The target is a putative quinol monooxygenase from Hyphomicrobiales.

Target sequence: MIAMITRRGVPDFATLAVGAATQGRNGMTKGTRGAPPLSRGEMQNLYVQIAELEIDPVQLEDYKAAVEEQIATAVSEEAGVLVLYAVAERENPSHVRVFEIYRDTDAYRSHLESAHFKKYKAATAKMVKSLKLIQATPVVLGAKDLNGHDMERRLAD

Starting binder sequence: NEEEKEEKKKEIKEELKKLLKLAFKFLKAQKEHGEKESEKILAYLMKEYIRLKKKLAELDEDNPELEHMLVVIEIIIEEIIKERKKKQ

Backbone model:
Amino acid sequence: MIAMITRRGVPDFATLAVGAATQGRNGMTKGTRGAPPLSRGEMQNLYVQIAELEIDPVQLEDYKAAVEEQIATAVSEEAGVLVLYAVAERENPSHVRVFEIYRDTDAYRSHLESAHFKKYKAATAKMVKSLKLIQATPVVLGAKDLNGHDMERRLAD
Amino acid sequence: NEEEKEEKKKEIKEELKKLLKLAFKFLKAQKEHGEKESEKILAYLMKEYIRLKKKLAELDEDNPELEHMLVVIEIIIEEIIKERKKKQ
Repeated sequence: MIAMITRRGVPDFATLAVGAATQGRNGMTKGTRGAPPLSRGEMQNLYVQIAELEIDPVQLEDYKAAVEEQIATAVSEEAGVLVLYAVAERENPSHVRVFEIYRDTDAYRSHLESAHFKKYKAATAKMVKSLKLIQATPVVLGAKDLNGHDMERRLAD
Repeated sequence: NEEEKEEKKKEIKEELKKLLKLAFKFLKAQKEHGEKESEKILAYLMKEYIRLKKKLAELDEDNPELEHMLVVIEIIIEEIIKERKKKQ
């Protein structure tokens, strides 16, 4: 199917602007001449993490509202928060994963100290059955830049 | 040395994982325990939180993953305390 070309239906990966990367020499197309979004040094400084959460199924909708508010606030207010994508397994929606990219460890620490992060964790503490943090090293980071106008139309659907 | 620091960090991480699991479990199941048992569990959580926070600080190095775990544990402990005050 053509779903890969029409990934507009997967908005969680659609809003990466700068930081979506041409993948070095082998990944660069001949027609592409722009500067890469991040230098090699900036890529090495990124703090990348996957959070795995098990959510109480009865409270899943309340959790979704809370994490939506927290992520929207973080992305809007913290220049050092580059990516926060929360997704749920289609066949087990209470199993949530958050893919996180921060400019550096200082940005990550600032996020942990923010009022919106603490509010989110306090509000969801009884909704979360378990939390696992997985530090990651980027292999490749790719995304298309989609404007918020397109996402609003799809979400309203 | 560097190797000793890495072993200590790994140990702290495992202890934090165990403490985090206990904190989540106790917060959800607090009413399933008697008052004496609940006091002991909360005291244990607070004592271990303080101990592990000090151990992490003694490494004198940047450990943001472990700091994240500490922040979450602290918030859960605060929520446990709030629920106990409501019972009074």

All structures and changes in binding described here were predicted by computation, and none was checked by experiment.

Round 1 tried V72L in the binder's third helix, and it underperformed the starting design in silico. V72 had rested against the target's K121 and L131, whereas leucine reached only K121. In the binder's first helix, L20 and F24 also lost hold of target L131, and F24 slipped off S130. The longer side chain may have wedged the binder away from this target strand.

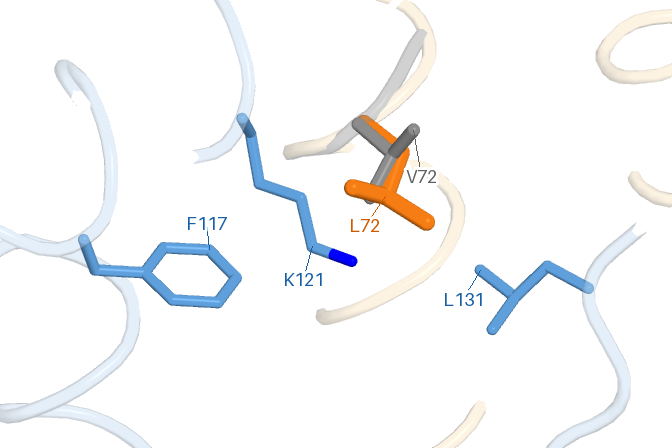
V72L near target F117, K121 and L131, with the old binder laid onto the new pose, the old side chain gray, the new one orange and target residues blue. In every panel, a dashed line is a polar contact in that particular model; the text counts only contacts that most of the models share.

Round 2 made the change E79R, further along the third helix, with a negative predicted effect. The glutamate had lain against target A122. Arginine hydrogen-bonded to that residue's backbone and touched target K126, but this put two positive charges close together, and their repulsion probably outweighed the new bond. Binder D62 also lost its hydrogen bond to target T105, and binder V72 its contact with target L131.

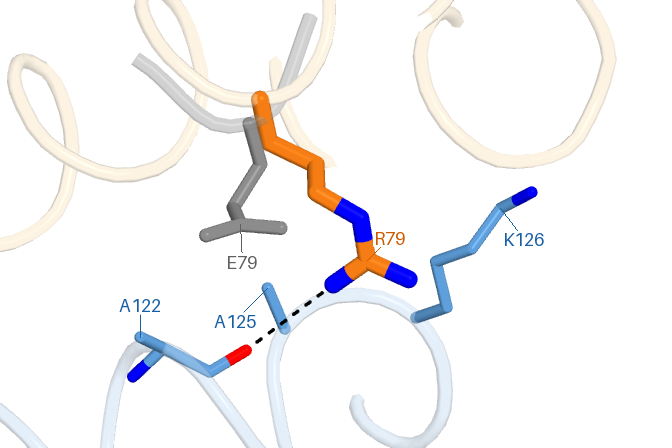
E79R beside target A122, A125 and K126.

In round 3, F24I fell far short of the running best in silico. The phenylalanine ring had spread over the target's V128, S130 and L131, while isoleucine only grazed V128. Binder D62, V72 and E83 loosened their contacts with target T105, L131 and K126, respectively. Both side chains are hydrophobic, so the ring's reach and flat shape were probably what mattered.

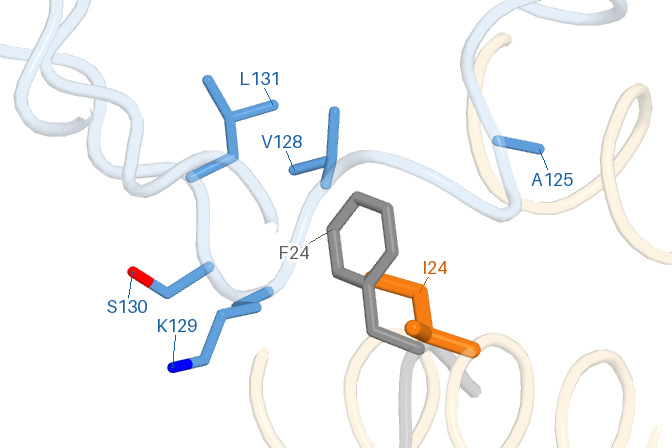
F24I with target A125, V128, K129, S130 and L131.

Round 4 tested E67Q in the third helix. The predicted effect was neutral, and the change was not kept. E67 had formed a salt bridge with target R109, and glutamine instead lay along R109 and L112. That added contact may have made up for the missing charge, especially as binder D62 still paired with the same arginine.

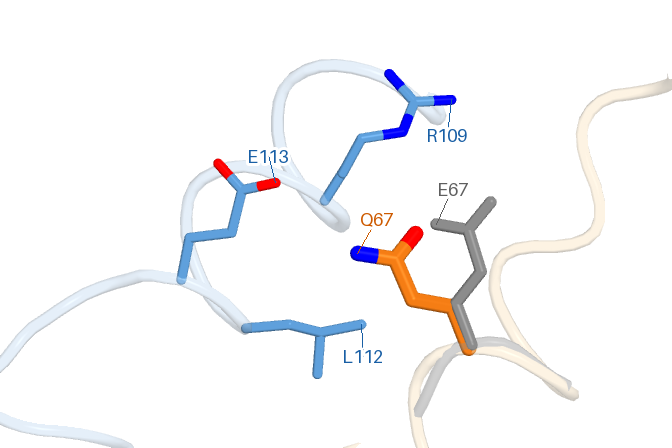
E67Q beside target R109, L112 and E113.

Round 5 combined D62N/E65S/E83A and underperformed in silico. In the loop before the binder's third helix, N62 hydrogen-bonded to target T105 and R109 but lacked the aspartate's salt bridge to R109. S65 still touched target Q135 but no longer reached L133, and A83 gave up both the salt bridge and the packing with target K126. Removing acids from a basic surface was a plausible cause, though no single change could be blamed.

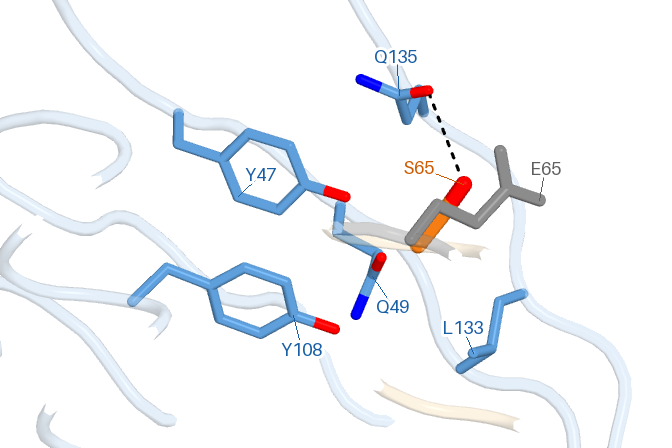
E65S with target Y47, Q49, Y108, L133 and Q135.

For F24V/L27W/V71W in round 6, the predicted effect was strongly negative. The binder could not be placed reliably on the target, so its new contacts were unknown. Valine removed the ring at position 24, while tryptophans replaced L27, which had fitted against target A125 and K126, and V71, which had brushed target L112 and F117. Given round 3, losing the ring may have been enough, although crowding could have contributed.

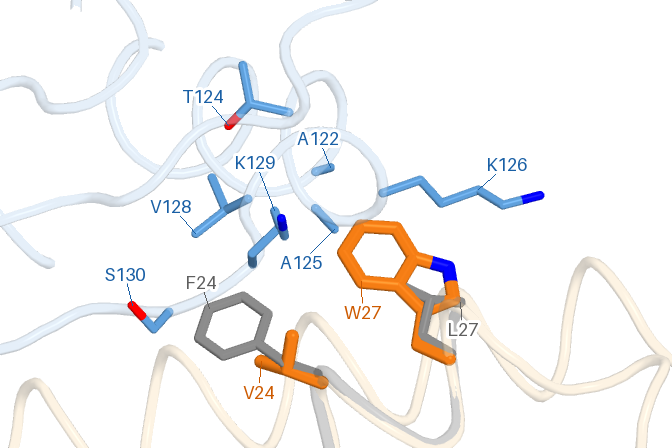
L27W and F24V, with the variant laid onto the earlier design's pose near target A125, K126, V128 and S130.

Round 7 introduced F24R/L27K/E83Q, which underperformed by a wide margin in silico. Again no dependable binding arrangement emerged. Two hydrophobic residues of the binder's first helix had become positive near the target's K126 and K129, and the acid that paired with K126 had become neutral. Poorer packing and charge repulsion were both reasonable suspects.

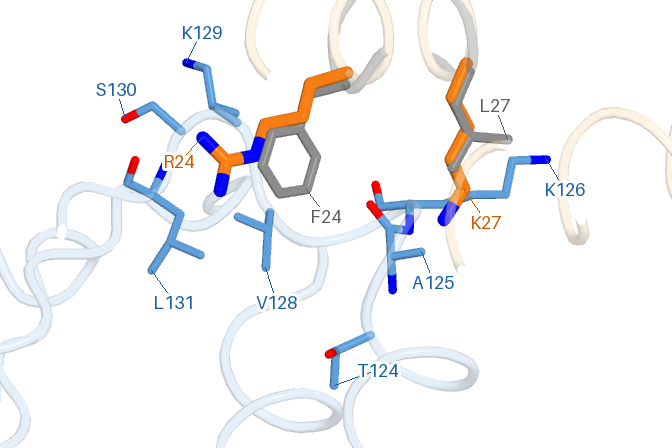
F24R and L27K, with the variant laid onto the earlier design's pose near target A125, K126, V128, K129 and L131.

E65L, in round 8, came out level with the running best in silico and was set aside. Leucine kept the glutamate's contacts with target L133 and Q135 and added I134, while binder H68 gained a hydrogen bond to target Q49. The extra contacts brought no clear predicted gain, suggesting that position 65 cared little whether it was charged or hydrophobic.

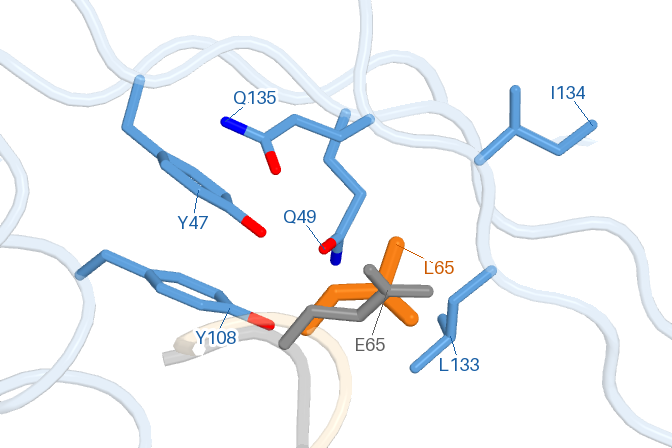
E65L with target Y47, Q49, Y108, L133, I134 and Q135.

Round 9 made the loop change N63D, and its predicted effect was negative. Neither side chain engaged the target consistently, but the neighbouring binder D62 lost its hydrogen bond to target T105. A second acid beside D62 might have disturbed the loop, though the contacts did not establish a cause.

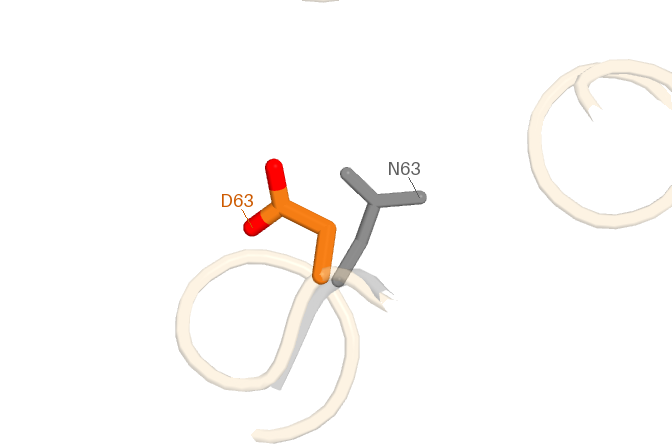
N63D, with no target residue close enough to be drawn.

In round 10, K17E in the first helix outperformed the starting design in silico and became the running best. Neither residue made a lasting contact with the target. Binder D62 even lost its hydrogen bond to target T105, and binder E65 and V72 drew away from target L133 and L131, so the contacts did not explain the gain. Replacing a positive charge with a negative one near target K132 may have helped at a distance.

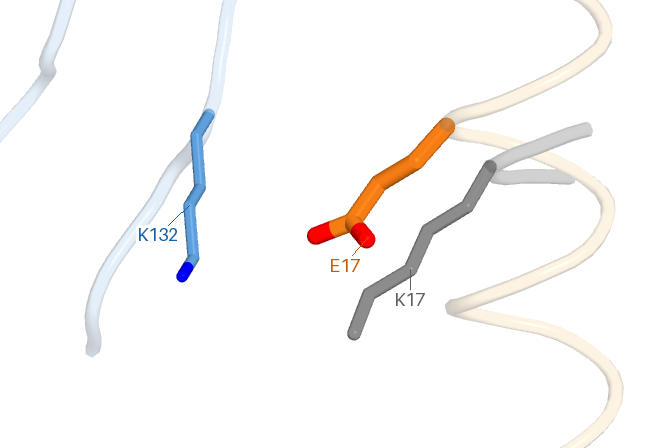
K17E and target K132.

Round 11 tried L22Q, also in the first helix, with essentially no predicted effect, and it was not carried forward. Position 22 stayed clear of the target with either side chain. Binder V72 regained its contact with target L131, but that brought no evident advantage.

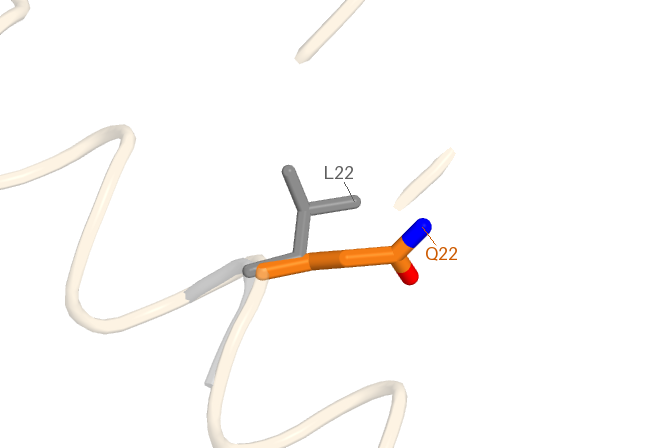
L22Q, with no target residue near enough to be shown.

E17L/L27R/E83P, in round 12, heavily underperformed the running best in silico. The model gave no trustworthy placement of the binder. The changes removed the newly added acid at position 17, put a positive charge where L27 had met target A125 and K126, and replaced the salt bridge to K126 with a proline, which tends to break helices. Any of these could have contributed.

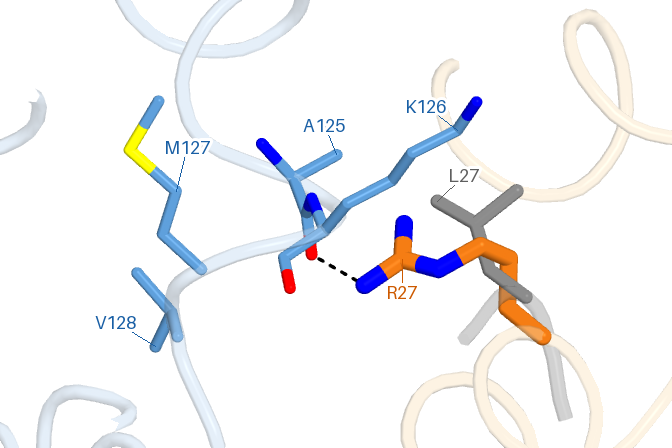
L27R near target A125, K126, M127 and V128.

Round 13 paired F24Y/L27I. The predicted effect was positive, and both changes joined K17E in the running best. F24 had been covering the target's V128, K129, S130 and L131, whereas tyrosine settled against A125 and V128. I27 kept the leucine's contacts with target A125 and K126. An aromatic ring beside a medium-sized hydrophobic residue seemed to suit this patch, but the shorter reach across the target did not explain the gain, and neither change was tested alone.

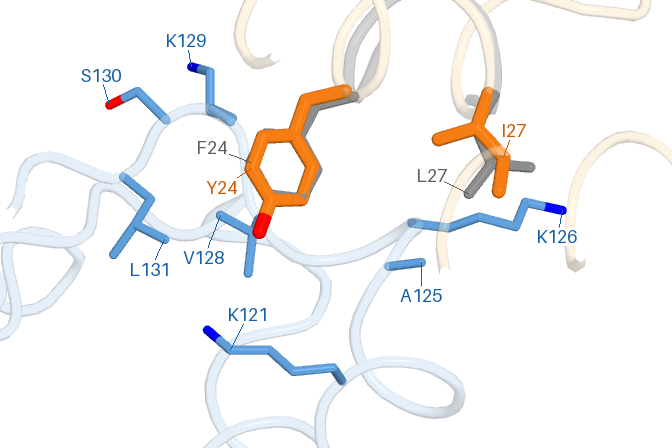
F24Y and L27I with target K121, A125, K126, V128, K129, S130 and L131.

Round 14 brought together D62I/H68E/M69L, with a large negative predicted effect. The binder adopted a different pose. I62 lost the salt bridge to target R109, lay against Y47, T105, Y108 and R109, and made a backbone hydrogen bond to Q135. H68 had hydrogen-bonded to target Y108 and nestled among Y108, L112, F117 and L133; E68 kept only L133 and paired with target K121. L69 lacked even the methionine's light touch on L133. The hydrophobic residue at position 62 may have drawn the loop into a new position, but the three changes could not be separated here.

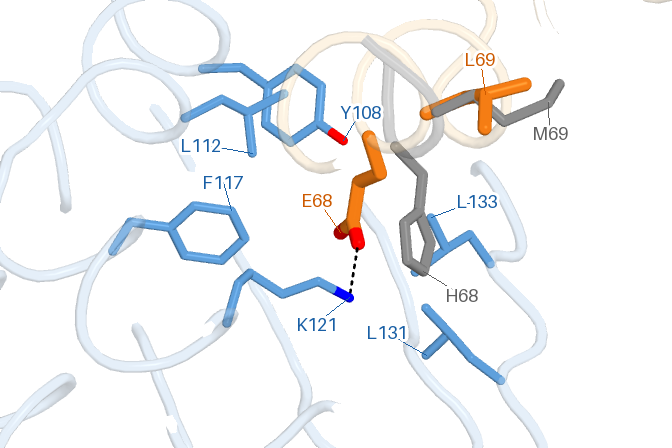
H68E and M69L near target Y108, L112, F117, K121, L131 and L133, with the old binder laid onto the new pose.

In round 15, E65Q performed about as well as the running best in silico and was not retained. The glutamate had been touching target Q135, while glutamine leaned against target L133 and hydrogen-bonded to its backbone. As in round 8, position 65 appeared able to exchange contacts at little cost or benefit.

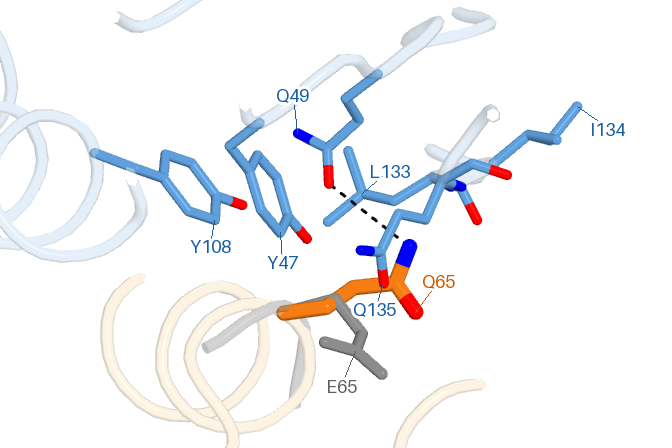
E65Q with target Y47, Q49, Y108, L133, I134 and Q135.

Round 16 tested Y24F/D62E/V72L, which underperformed badly in silico. The restored phenylalanine left target A125 and returned to V128, S130 and L131. E62 kept the salt bridge to target R109, but its longer side chain came close to the like-charged target D106. L72 touched target K121, as the valine had, while binder L20 lost target L131, echoing round 1. Crowding at position 72 and repulsion at position 62 may have compounded the partial reversal of round 13.

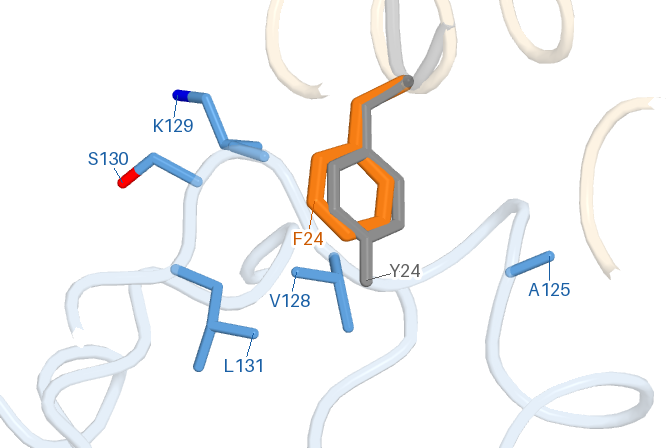
Y24F with target A125, V128, K129, S130 and L131, the old binder laid onto the new pose.

K13Q/H68E/M69L, in round 17, outperformed the running best in silico, and all three changes were kept. Q13, in the first helix, only skimmed target L133, as the lysine had. E68 preserved the histidine's contacts with target Y108, L112, F117 and L133 and its hydrogen bond to Y108, and added a hydrogen bond to Q49. L69 sat more firmly against target L133 than methionine had, and binder Y24 gained contact with target K129. H68E/M69L had also appeared in round 14, which pointed to D62I as the likely problem there. Because K13Q differed too, that remained an inference, and the gain could not be assigned to one change.

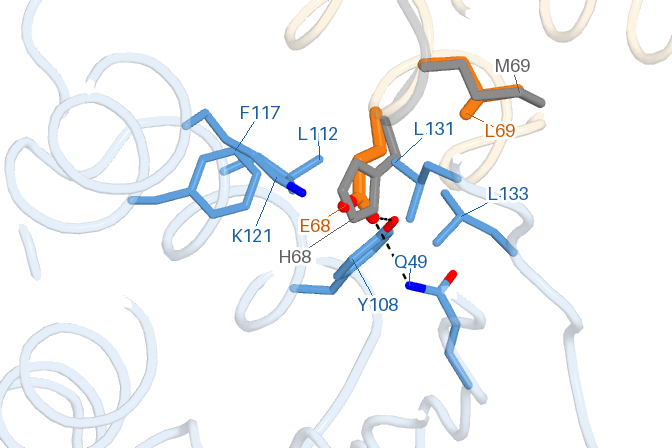
H68E and M69L with target Q49, Y108, L112, F117, K121, L131 and L133, the old binder laid onto the new pose.

The best design overall carried K13Q/K17E/F24Y/L27I/H68E/M69L. It far outperformed the starting design in silico, and its interface was predicted with confidence.

Final binder sequence: NEEEKEEKKKEIQEELEKLLKLAYKFIKAQKEHGEKESEKILAYLMKEYIRLKKKLAELDEDNPELEELLVVIEIIIEEIIKERKKKQ

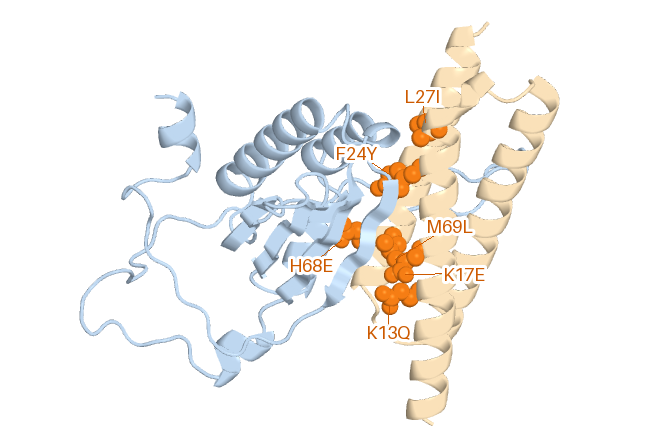
The whole final complex, with the target pale blue, the binder pale orange and side chains that differ from the start as orange spheres.

On the binder's first helix, the predictions favored an aromatic ring at position 24 against the target's A125 and V128 to S130, with tyrosine in the best design. They also favored isoleucine or leucine at position 27 against target A125 and K126. Binder L20 covered target L131, and binder K28 paired with target D56.

On the third helix, position 68 worked as glutamate or histidine, hydrogen-bonding to target Y108 and lying among L112, F117 and L133. Around it, binder P64 met target Y47, T105 and Y108, binder L69 met L133, a compact V72 met K121, and I75 met K118, K121 and A122. Acids suited this lysine- and arginine-rich surface: binder D62 paired with target R109, E83 paired with K126, E79 sat near that same lysine, and E17 helped without direct contact. Position 65 accepted glutamate, glutamine or leucine, and position 67 could give up its charge.

The predictions argued against isoleucine at position 24, leucine at 72, aspartate at 63 and a positive charge facing target K126. Every variant that replaced binder D62 or E83, or put a bulky or basic residue at 27, also lost ground, though always alongside other changes. Extra contacts alone were a poor guide to predicted binding.